# A nanobody against a bacterial leucine-rich repeat protein

The target, a BspA family leucine-rich repeat surface protein (possibly a single domain of it): MKHKPTNVFELKELVRNEKINLGDIDTSNVGSFGLLFQNSTRKDFSGIETWGTSNVTYMVGTFSGAKHFNQDISSWDVSNVFEMSNMFLDADSFNQVVKWLGCS

The starting nanobody: QVQLVESGGGLVQAGGSLRLSCVVSGSASIFADAGWYRQAPGKQRELVAAIEPGGTTSYVDSVKGRFTISKDNAKKTVYLQMNSLKPEDTADYFCNLEYFDGDSGWVWGQGTQVTVSS

Structure prediction before any mutation:
Amino acid sequence: MKHKPTNVFELKELVRNEKINLGDIDTSNVGSFGLLFQNSTRKDFSGIETWGTSNVTYMVGTFSGAKHFNQDISSWDVSNVFEMSNMFLDADSFNQVVKWLGCS
Amino acid sequence: QVQLVESGGGLVQAGGSLRLSCVVSGSASIFADAGWYRQAPGKQRELVAAIEPGGTTSYVDSVKGRFTISKDNAKKTVYLQMNSLKPEDTADYFCNLEYFDGDSGWVWGQGTQVTVSS
């Protein structure tokens, strides 16, 4: 892991730089993914499936408007997340079955 | 629309204290992340403190133990308590709150100046 942000503001700076591979980011010290990829133009989300999410409590709008996002994130631990409304709002390419979304 | 108004800045002697306030207008159900940034003359804006919707806080190393970020959801206010101020803390201080409104993720205030004299 080459990057270890301690909050969502530092994490946003990293993910906005499309030259950074998402798999090089250690997210274990980040407690919020609020609006993290909102309206992102990023096309390659590979590596995001490896993110440690057990300390994340908030995921509102994480991929809202991320029109190219379609990565499988079923591996994410969302057991401590208390709010994830609009996580995929306007994420037009998203087509994954994710069991922790509570929809079946 | 969400608007942010900062206050509480001013001139203070080294070792003193100030409490900055950032008053948020808009939706009552805002659980977005909030942060305080500062920008000294000739320097880039830097994150000073952040508070997550769950209450977890983080700080840049230069202010740890001296600054405390908090919020009061009932007053829609984010605070920065600054103790043991140093001349190096002199800067414009800006509150930034991330909101979900479909189009915009960030709202900044106009800033409040903090000047720490020796």

The site combined helical target residues, including V8, F9, K12 and R16, with loops bearing N7, G31, S32, L35, Q38 and Y58. The nanobody began with framework residues Y37 and L47 against target F9, CDR1 and CDR2 reaching from there to target Y58, and CDR3 touching target K12, R16 and L35.

Everything said here about structures and binding comes from computation, not measurement. Nanobody positions are numbered sequentially, without an antibody scheme. Every mutation was made in the nanobody, and each variant was compared with its parent, the best design up to that point.

## CDR2 and CDR3 along the target's N7, K12 and S32

Variant E52N/P53Y/S104Q was predicted to lower affinity sharply. In the parent, E52 lay against target G31 and S32 and hydrogen-bonded to the G31 backbone, P53 rested on target Y58, and S104 grazed target Q38. The variant could not be placed reliably on the target. A shortened polar side chain and a bulky new ring may have disturbed CDR2, but the three mutations could not be judged separately.

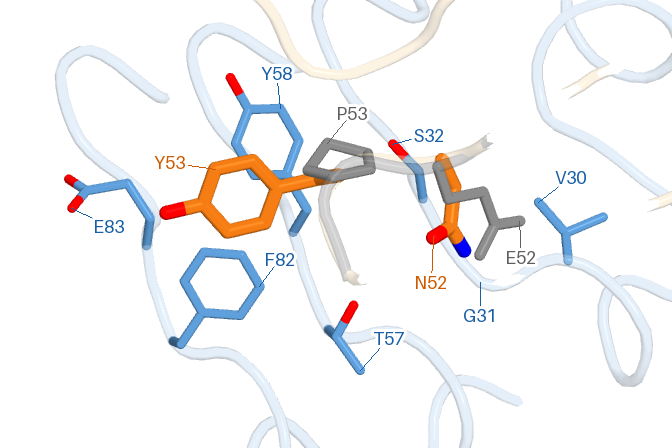
E52N/P53Y laid onto the parent's pose near target G31, S32 and Y58, with old side chains gray, new ones orange and target residues blue. Only one of the repeated predictions is pictured each time, with dashes for its possible hydrogen bonds; the discussion ignores those that don't recur across predictions.

With E98A, predicted binding improved. E98, in CDR3, had formed a salt bridge with target K12. The alanine only brushed target L35, while binder F100 gained packing against target Y58. Burying a charge costs it its surrounding water, and the salt bridge may not have repaid that cost; the smaller residue may also have let the loop settle differently. This variant became the parent.

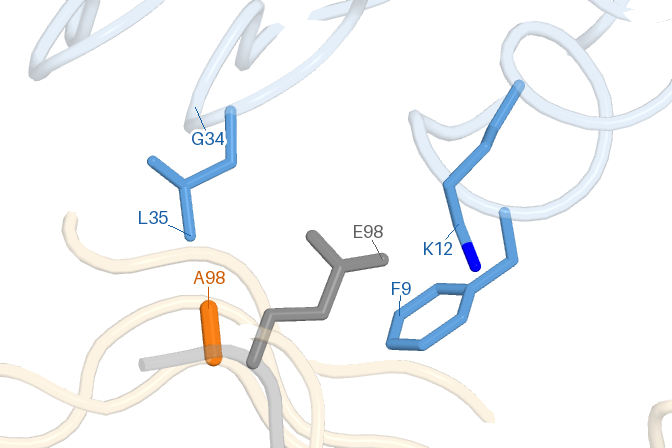
E98A with target F9, K12 and L35.

Given S58A, affinity was expected to decrease. The CDR2 serine had hydrogen-bonded to target N7, whereas alanine made only faint contact with target T6 and N7. Since the two side chains differ by just a hydroxyl, that polar contact probably accounted for the difference.

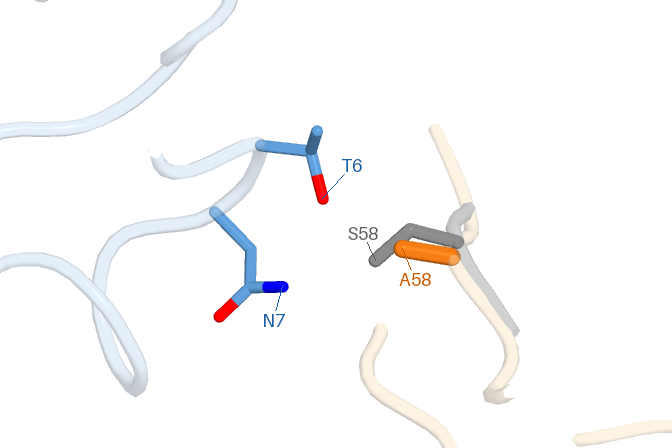
S58A beside target T6 and N7.

Carrying E52L, the binder was predicted to bind far worse than the parent. Leucine still lay against target G31 and S32 but could not hydrogen-bond to the G31 backbone. Binder A50 and S58 also lost their contacts with target N7. Covering this loop with a nonpolar group seemed a poor substitute for pairing with its backbone.

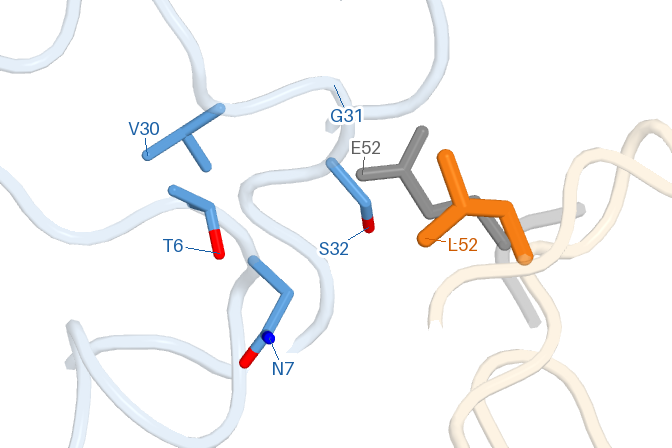
E52L beside target N7, G31 and S32.

The S58N variant showed essentially unchanged binding in the prediction. Asparagine exchanged the hydrogen bond to target N7 for one to the backbone of target T6, and binder A50 stopped packing against N7. Taken with the alanine result, this suggested that position 58 benefited from a hydrogen bond but had some freedom in its partner. The parent kept its serine.

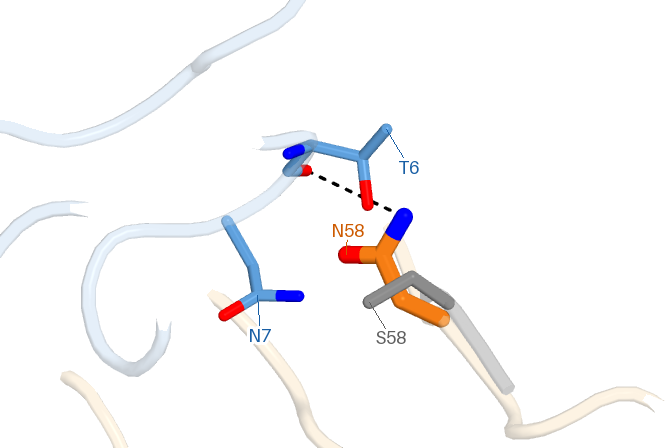
S58N beside target T6 and N7.

## CDR1 and its neighbours around the target's F9 and S32

Variant D33A/G54S/G105P was computed to weaken binding greatly. D33, in CDR1, had packed against target V8 and F9 while hydrogen-bonding to target S32. G54 had skimmed target F82, and G105 target L35 and Q38. No dependable pose emerged. Losing the aspartate's polar group could have mattered, as could replacing two flexible glycines, especially with a rigid proline.

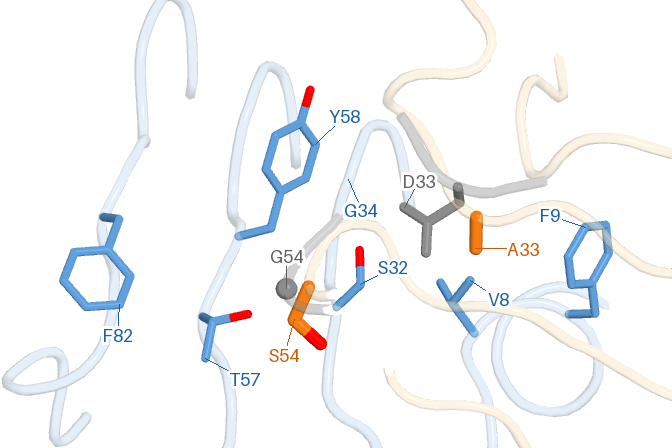
D33A/G54S with target V8, F9, S32 and F82.

With A34I, predicted binding suffered. Like alanine, the isoleucine hardly reached target F9, but CDR3 contacts changed. Binder A98 gained packing on target F9 and a backbone hydrogen bond to K12, and binder Y99 met target Q38, while binder F100 left target L35, Y58 and V60. The branched side chain probably acted indirectly, nudging CDR3 into a less favorable arrangement.

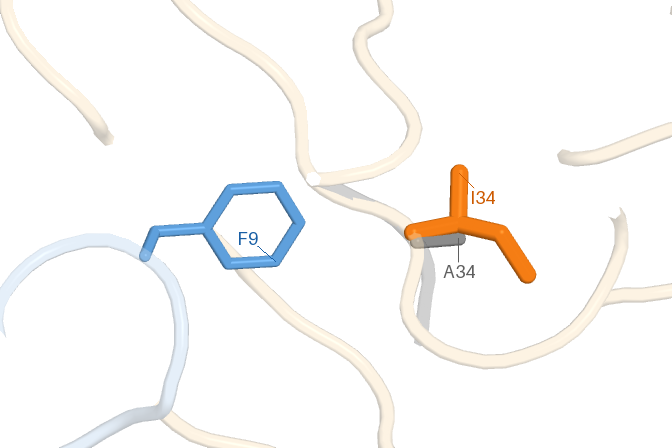
A34I near target F9.

In the event of E52K, affinity was expected to fall steeply. The glutamate's contacts with target G31 and S32 gave way to a complex too uncertain to interpret. Lysine reverses the charge and cannot accept a hydrogen bond through its side chain, which plausibly made it a poor partner for that stretch of backbone.

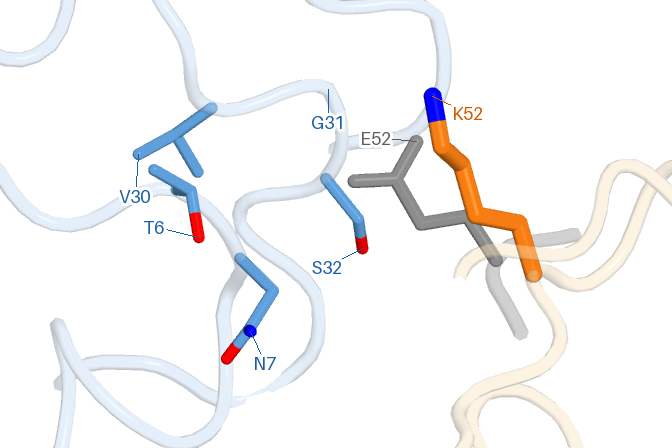
E52K with target G31 and S32.

Carrying A34R/G54R/F100M, the binder was modelled as binding worse than the parent, and its pose shifted. R34 remained at the fringe of target F9, and R54 packed on target F82, which glycine had only skimmed. Where F100 had covered target L35, Y58 and V60, M100 lay against target K12 and R16 and made a backbone hydrogen bond to Q38.

Elsewhere, binder F31 replaced A32 against target Y58, binder A98 engaged target F9 and K12, and binder S104 lost its packing on target L35 and its backbone bond to Q38. The new contacts apparently did not compensate for the old, though no single mutation could be blamed.

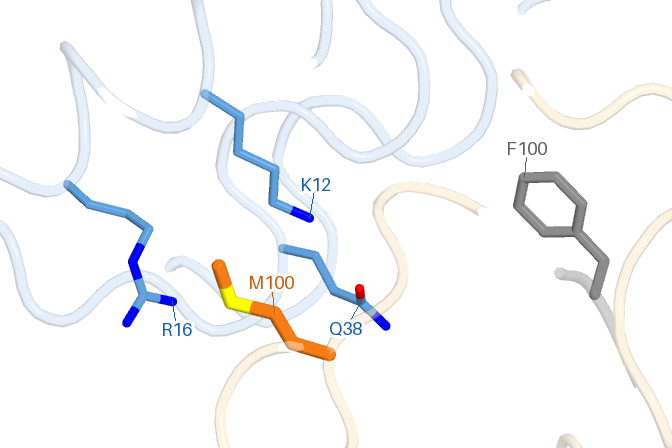
F100M near target K12, R16 and Q38, with the parent laid onto the new pose.

The E52H variant showed much poorer predicted binding. Histidine packed against target N7 and F9, abandoning G31 and S32 along with the backbone hydrogen bond, and binder A50 lost contact with target N7. Polarity alone was evidently insufficient: the position seemed to need glutamate's particular reach and hydrogen-bond-accepting carboxylate.

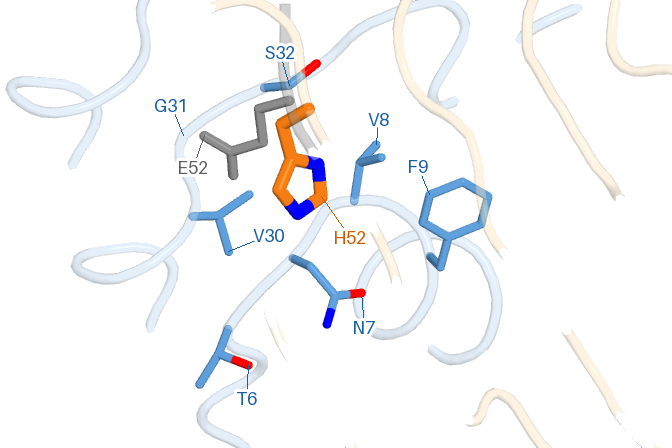
E52H among target N7, F9, G31 and S32.

Variant D33I was predicted to be strongly affinity-lowering. Isoleucine retained the packing on target V8 and F9 and added target G34 and Y58, but gave up the hydrogen bond to target S32. Binder E52 also left target G31 and S32 for N7 and the V8 backbone. The wider nonpolar contact probably could not make up for losing the polar hold on the G31–S32 loop.

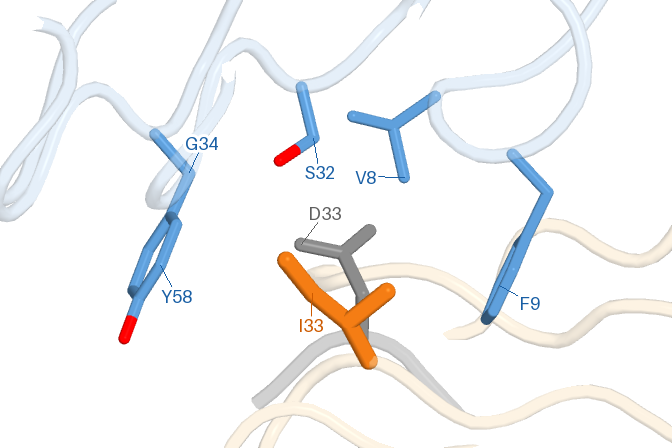
D33I among target V8, F9, S32 and Y58.

With D33L/A34Y/G105H, computed binding suffered badly. The prediction offered no trustworthy pose, so the new contacts were unknown. Leucine could not reproduce the D33 hydrogen bond to target S32, and rings now replaced small residues bordering target F9, L35 and Q38. Lost polarity, crowding or both could have been responsible.

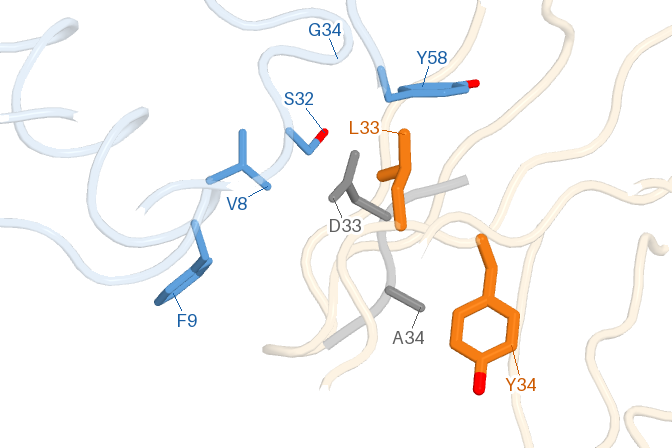
D33L/A34Y with target V8, F9 and S32.

Given D33N/P53L/S58G, affinity was expected to drop substantially. Again the binder found no well-defined position. These mutations neutralized the residue facing target S32, enlarged the one on target Y58 and removed the hydroxyl that bonded to target N7. Because they came together, the result did not establish whether asparagine alone could stand in for D33.

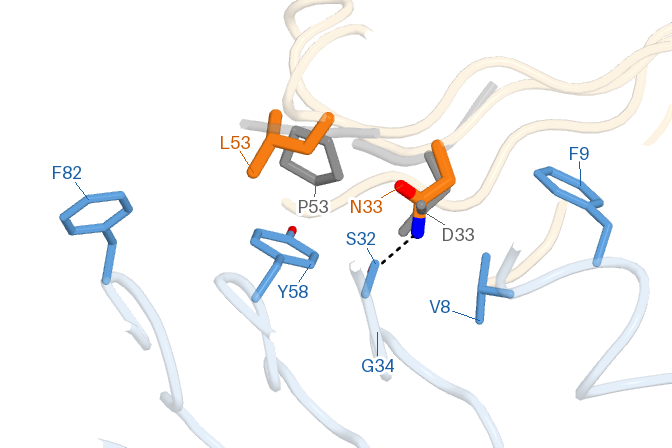
D33N/P53L with target F9, S32 and Y58.

## The target's L35, F9 and Y58 surfaces

Carrying G105W, the binder was predicted to bind much worse than the parent. Where the CDR3 glycine had scarcely touched target L35 and Q38, tryptophan spread over target L35, V60, G61, S64 and N86 and hydrogen-bonded to S64. However, binder F100 lost target L35, and binder S104 lost a hydrogen bond to target Q38. The large ring may have displaced its neighbours, or the loop may have needed glycine's flexibility.

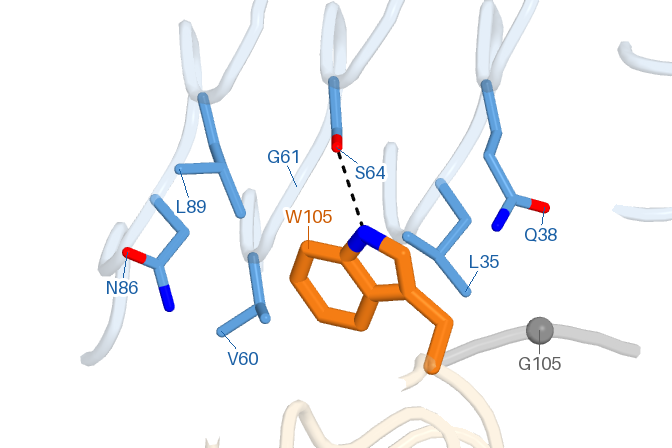
G105W among target L35, Q38, V60, S64 and N86.

The D33G variant showed far poorer binding in the model. Glycine kept only a trace of contact with target F9, losing the V8 packing and the S32 hydrogen bond. Binder E52 gained contacts with target N7 and the V8 backbone, and binder P53 with target S32, while binder S104 lost a bond to target Q38. Since both glycine and isoleucine fared badly, the aspartate's combination of fit and polarity appeared to matter.

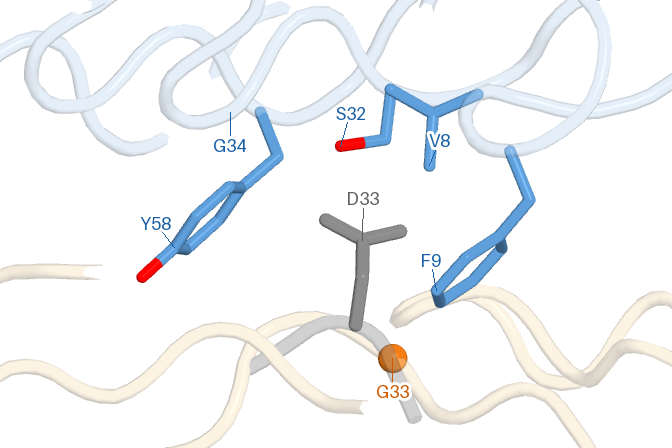
D33G near target V8, F9 and S32.

Variant G35A was predicted to preserve affinity. The added methyl group, in CDR1, turned a marginal contact with target F9 into proper packing. There seemed to be room for it, but little to gain on a ring that the binder already covered well. The parent kept its glycine.

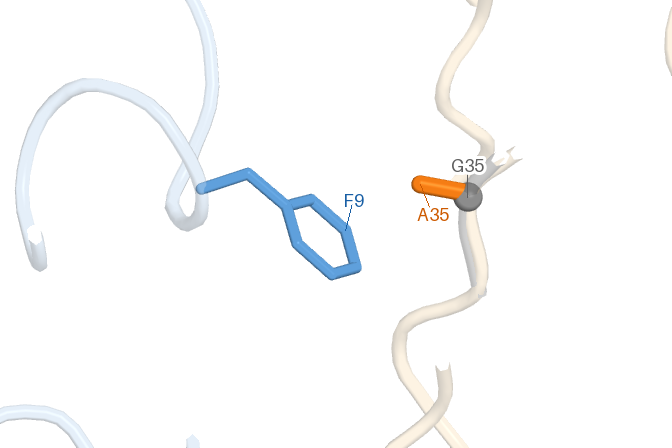
G35A beside target F9.

With A32G, modelled binding improved. The CDR1 alanine had packed against target Y58, and glycine barely reached it, so the contacts did not explain the gain. Glycine permits backbone angles that alanine disfavors and may have eased strain next to binder D33. This variant, now carrying A32G/E98A, became the parent.

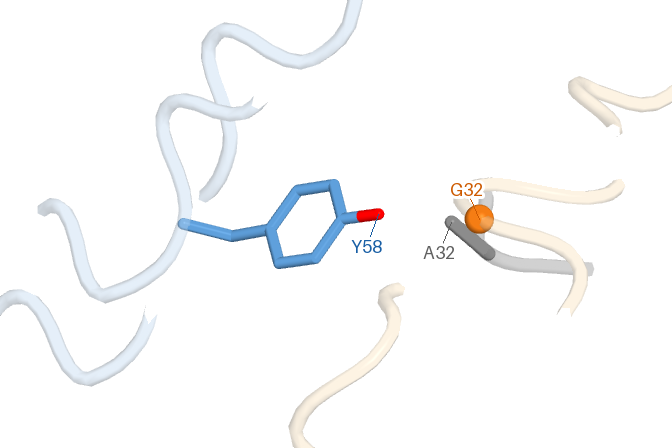
A32G beside target Y58.

## CDR2 and CDR3 at the target's N7, K12 and Q38

In the event of P53A/S58T/D103N, affinity was expected to increase. A53 packed on target Y58 as proline had, and T58 retained the hydroxyl and its hydrogen bond to target N7. Position 103 had no stable target contact before or after. Binder E52 added packing on target N7 and a hydrogen bond to the V8 backbone, this time while also holding G31, and binder N96 gained a hydrogen bond to target K12. A small adjustment of the loops may have enabled this richer network, but the credit belonged to the three mutations as a set. All were carried into the new parent.

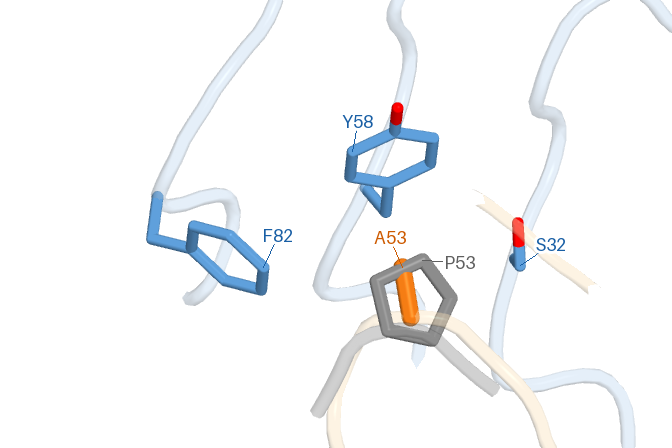
P53A with target S32, Y58 and F82.

Carrying A34G/S104A/W106F, the binder was predicted to bind worse than the parent. Position 34 stayed marginal to target F9. A104 kept its packing on target L35 and its backbone bond to Q38, but lost the side-chain bond to Q38. F106 still covered target F9, K12 and L35, yet lacked the indole NH with which tryptophan could bond to the L35 backbone. Binder N96 also lost its bond to target K12, and binder F100 left target V60. The missing polar contacts were a plausible cause, although no mutation was tested alone.

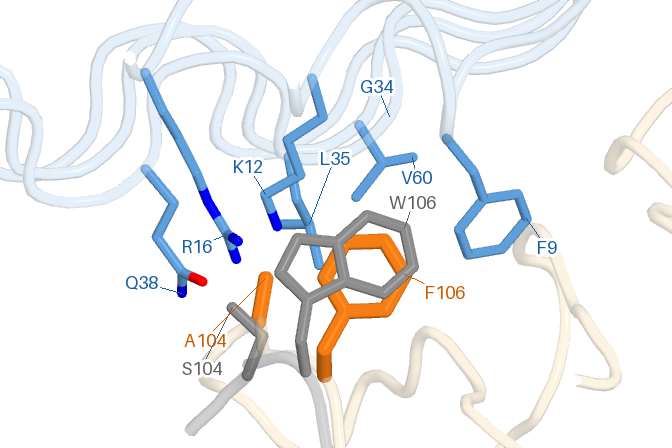
S104A/W106F among target F9, K12, L35, Q38 and V60.

## The interface as a whole

The best design carried A32G/P53A/S58T/E98A/D103N. It had a confidently modelled interface and was predicted to bind far better than the starting nanobody.

Its sequence: QVQLVESGGGLVQAGGSLRLSCVVSGSASIFGDAGWYRQAPGKQRELVAAIEAGGTTTYVDSVKGRFTISKDNAKKTVYLQMNSLKPEDTADYFCNLAYFDGNSGWVWGQGTQVTVSS

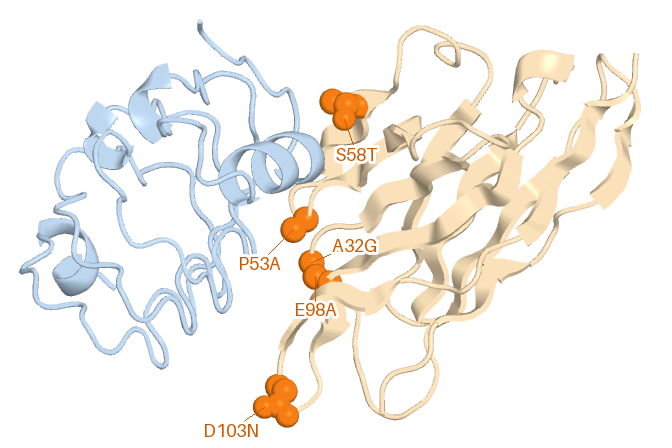
The final complex, with the target pale blue, the binder pale orange and side chains that differ from the start shown as orange spheres.

The predictions favored a nonpolar core around target F9, bordered by well-placed hydrogen bonds. Binder Y37, L47, A50 and W106 supplied much of that core, although the first three were never varied. The clearest preferences were for aspartate at binder position 33, bonding to target S32, and glutamate at 52, bonding to the backbone of target G31 and V8. Position 58 favored a small polar side chain able to reach target N7 or the T6 backbone.

In CDR3, the favored arrangement had N96 bonding to target K12, F100 on target V60, S104 bonding to target Q38, and W106 both packing on and bonding to target L35. Small residues suited the supporting positions: glycine at 32 and 105, and alanine at 34, 53 and 98.

The predictions argued against replacing D33 or E52, removing the polar group at 58, adding bulk at 34 or 105, and keeping glutamate at 98 merely for its salt bridge. Extra contact area was not favored when it came at the expense of the hydrogen bonds to the target's loops.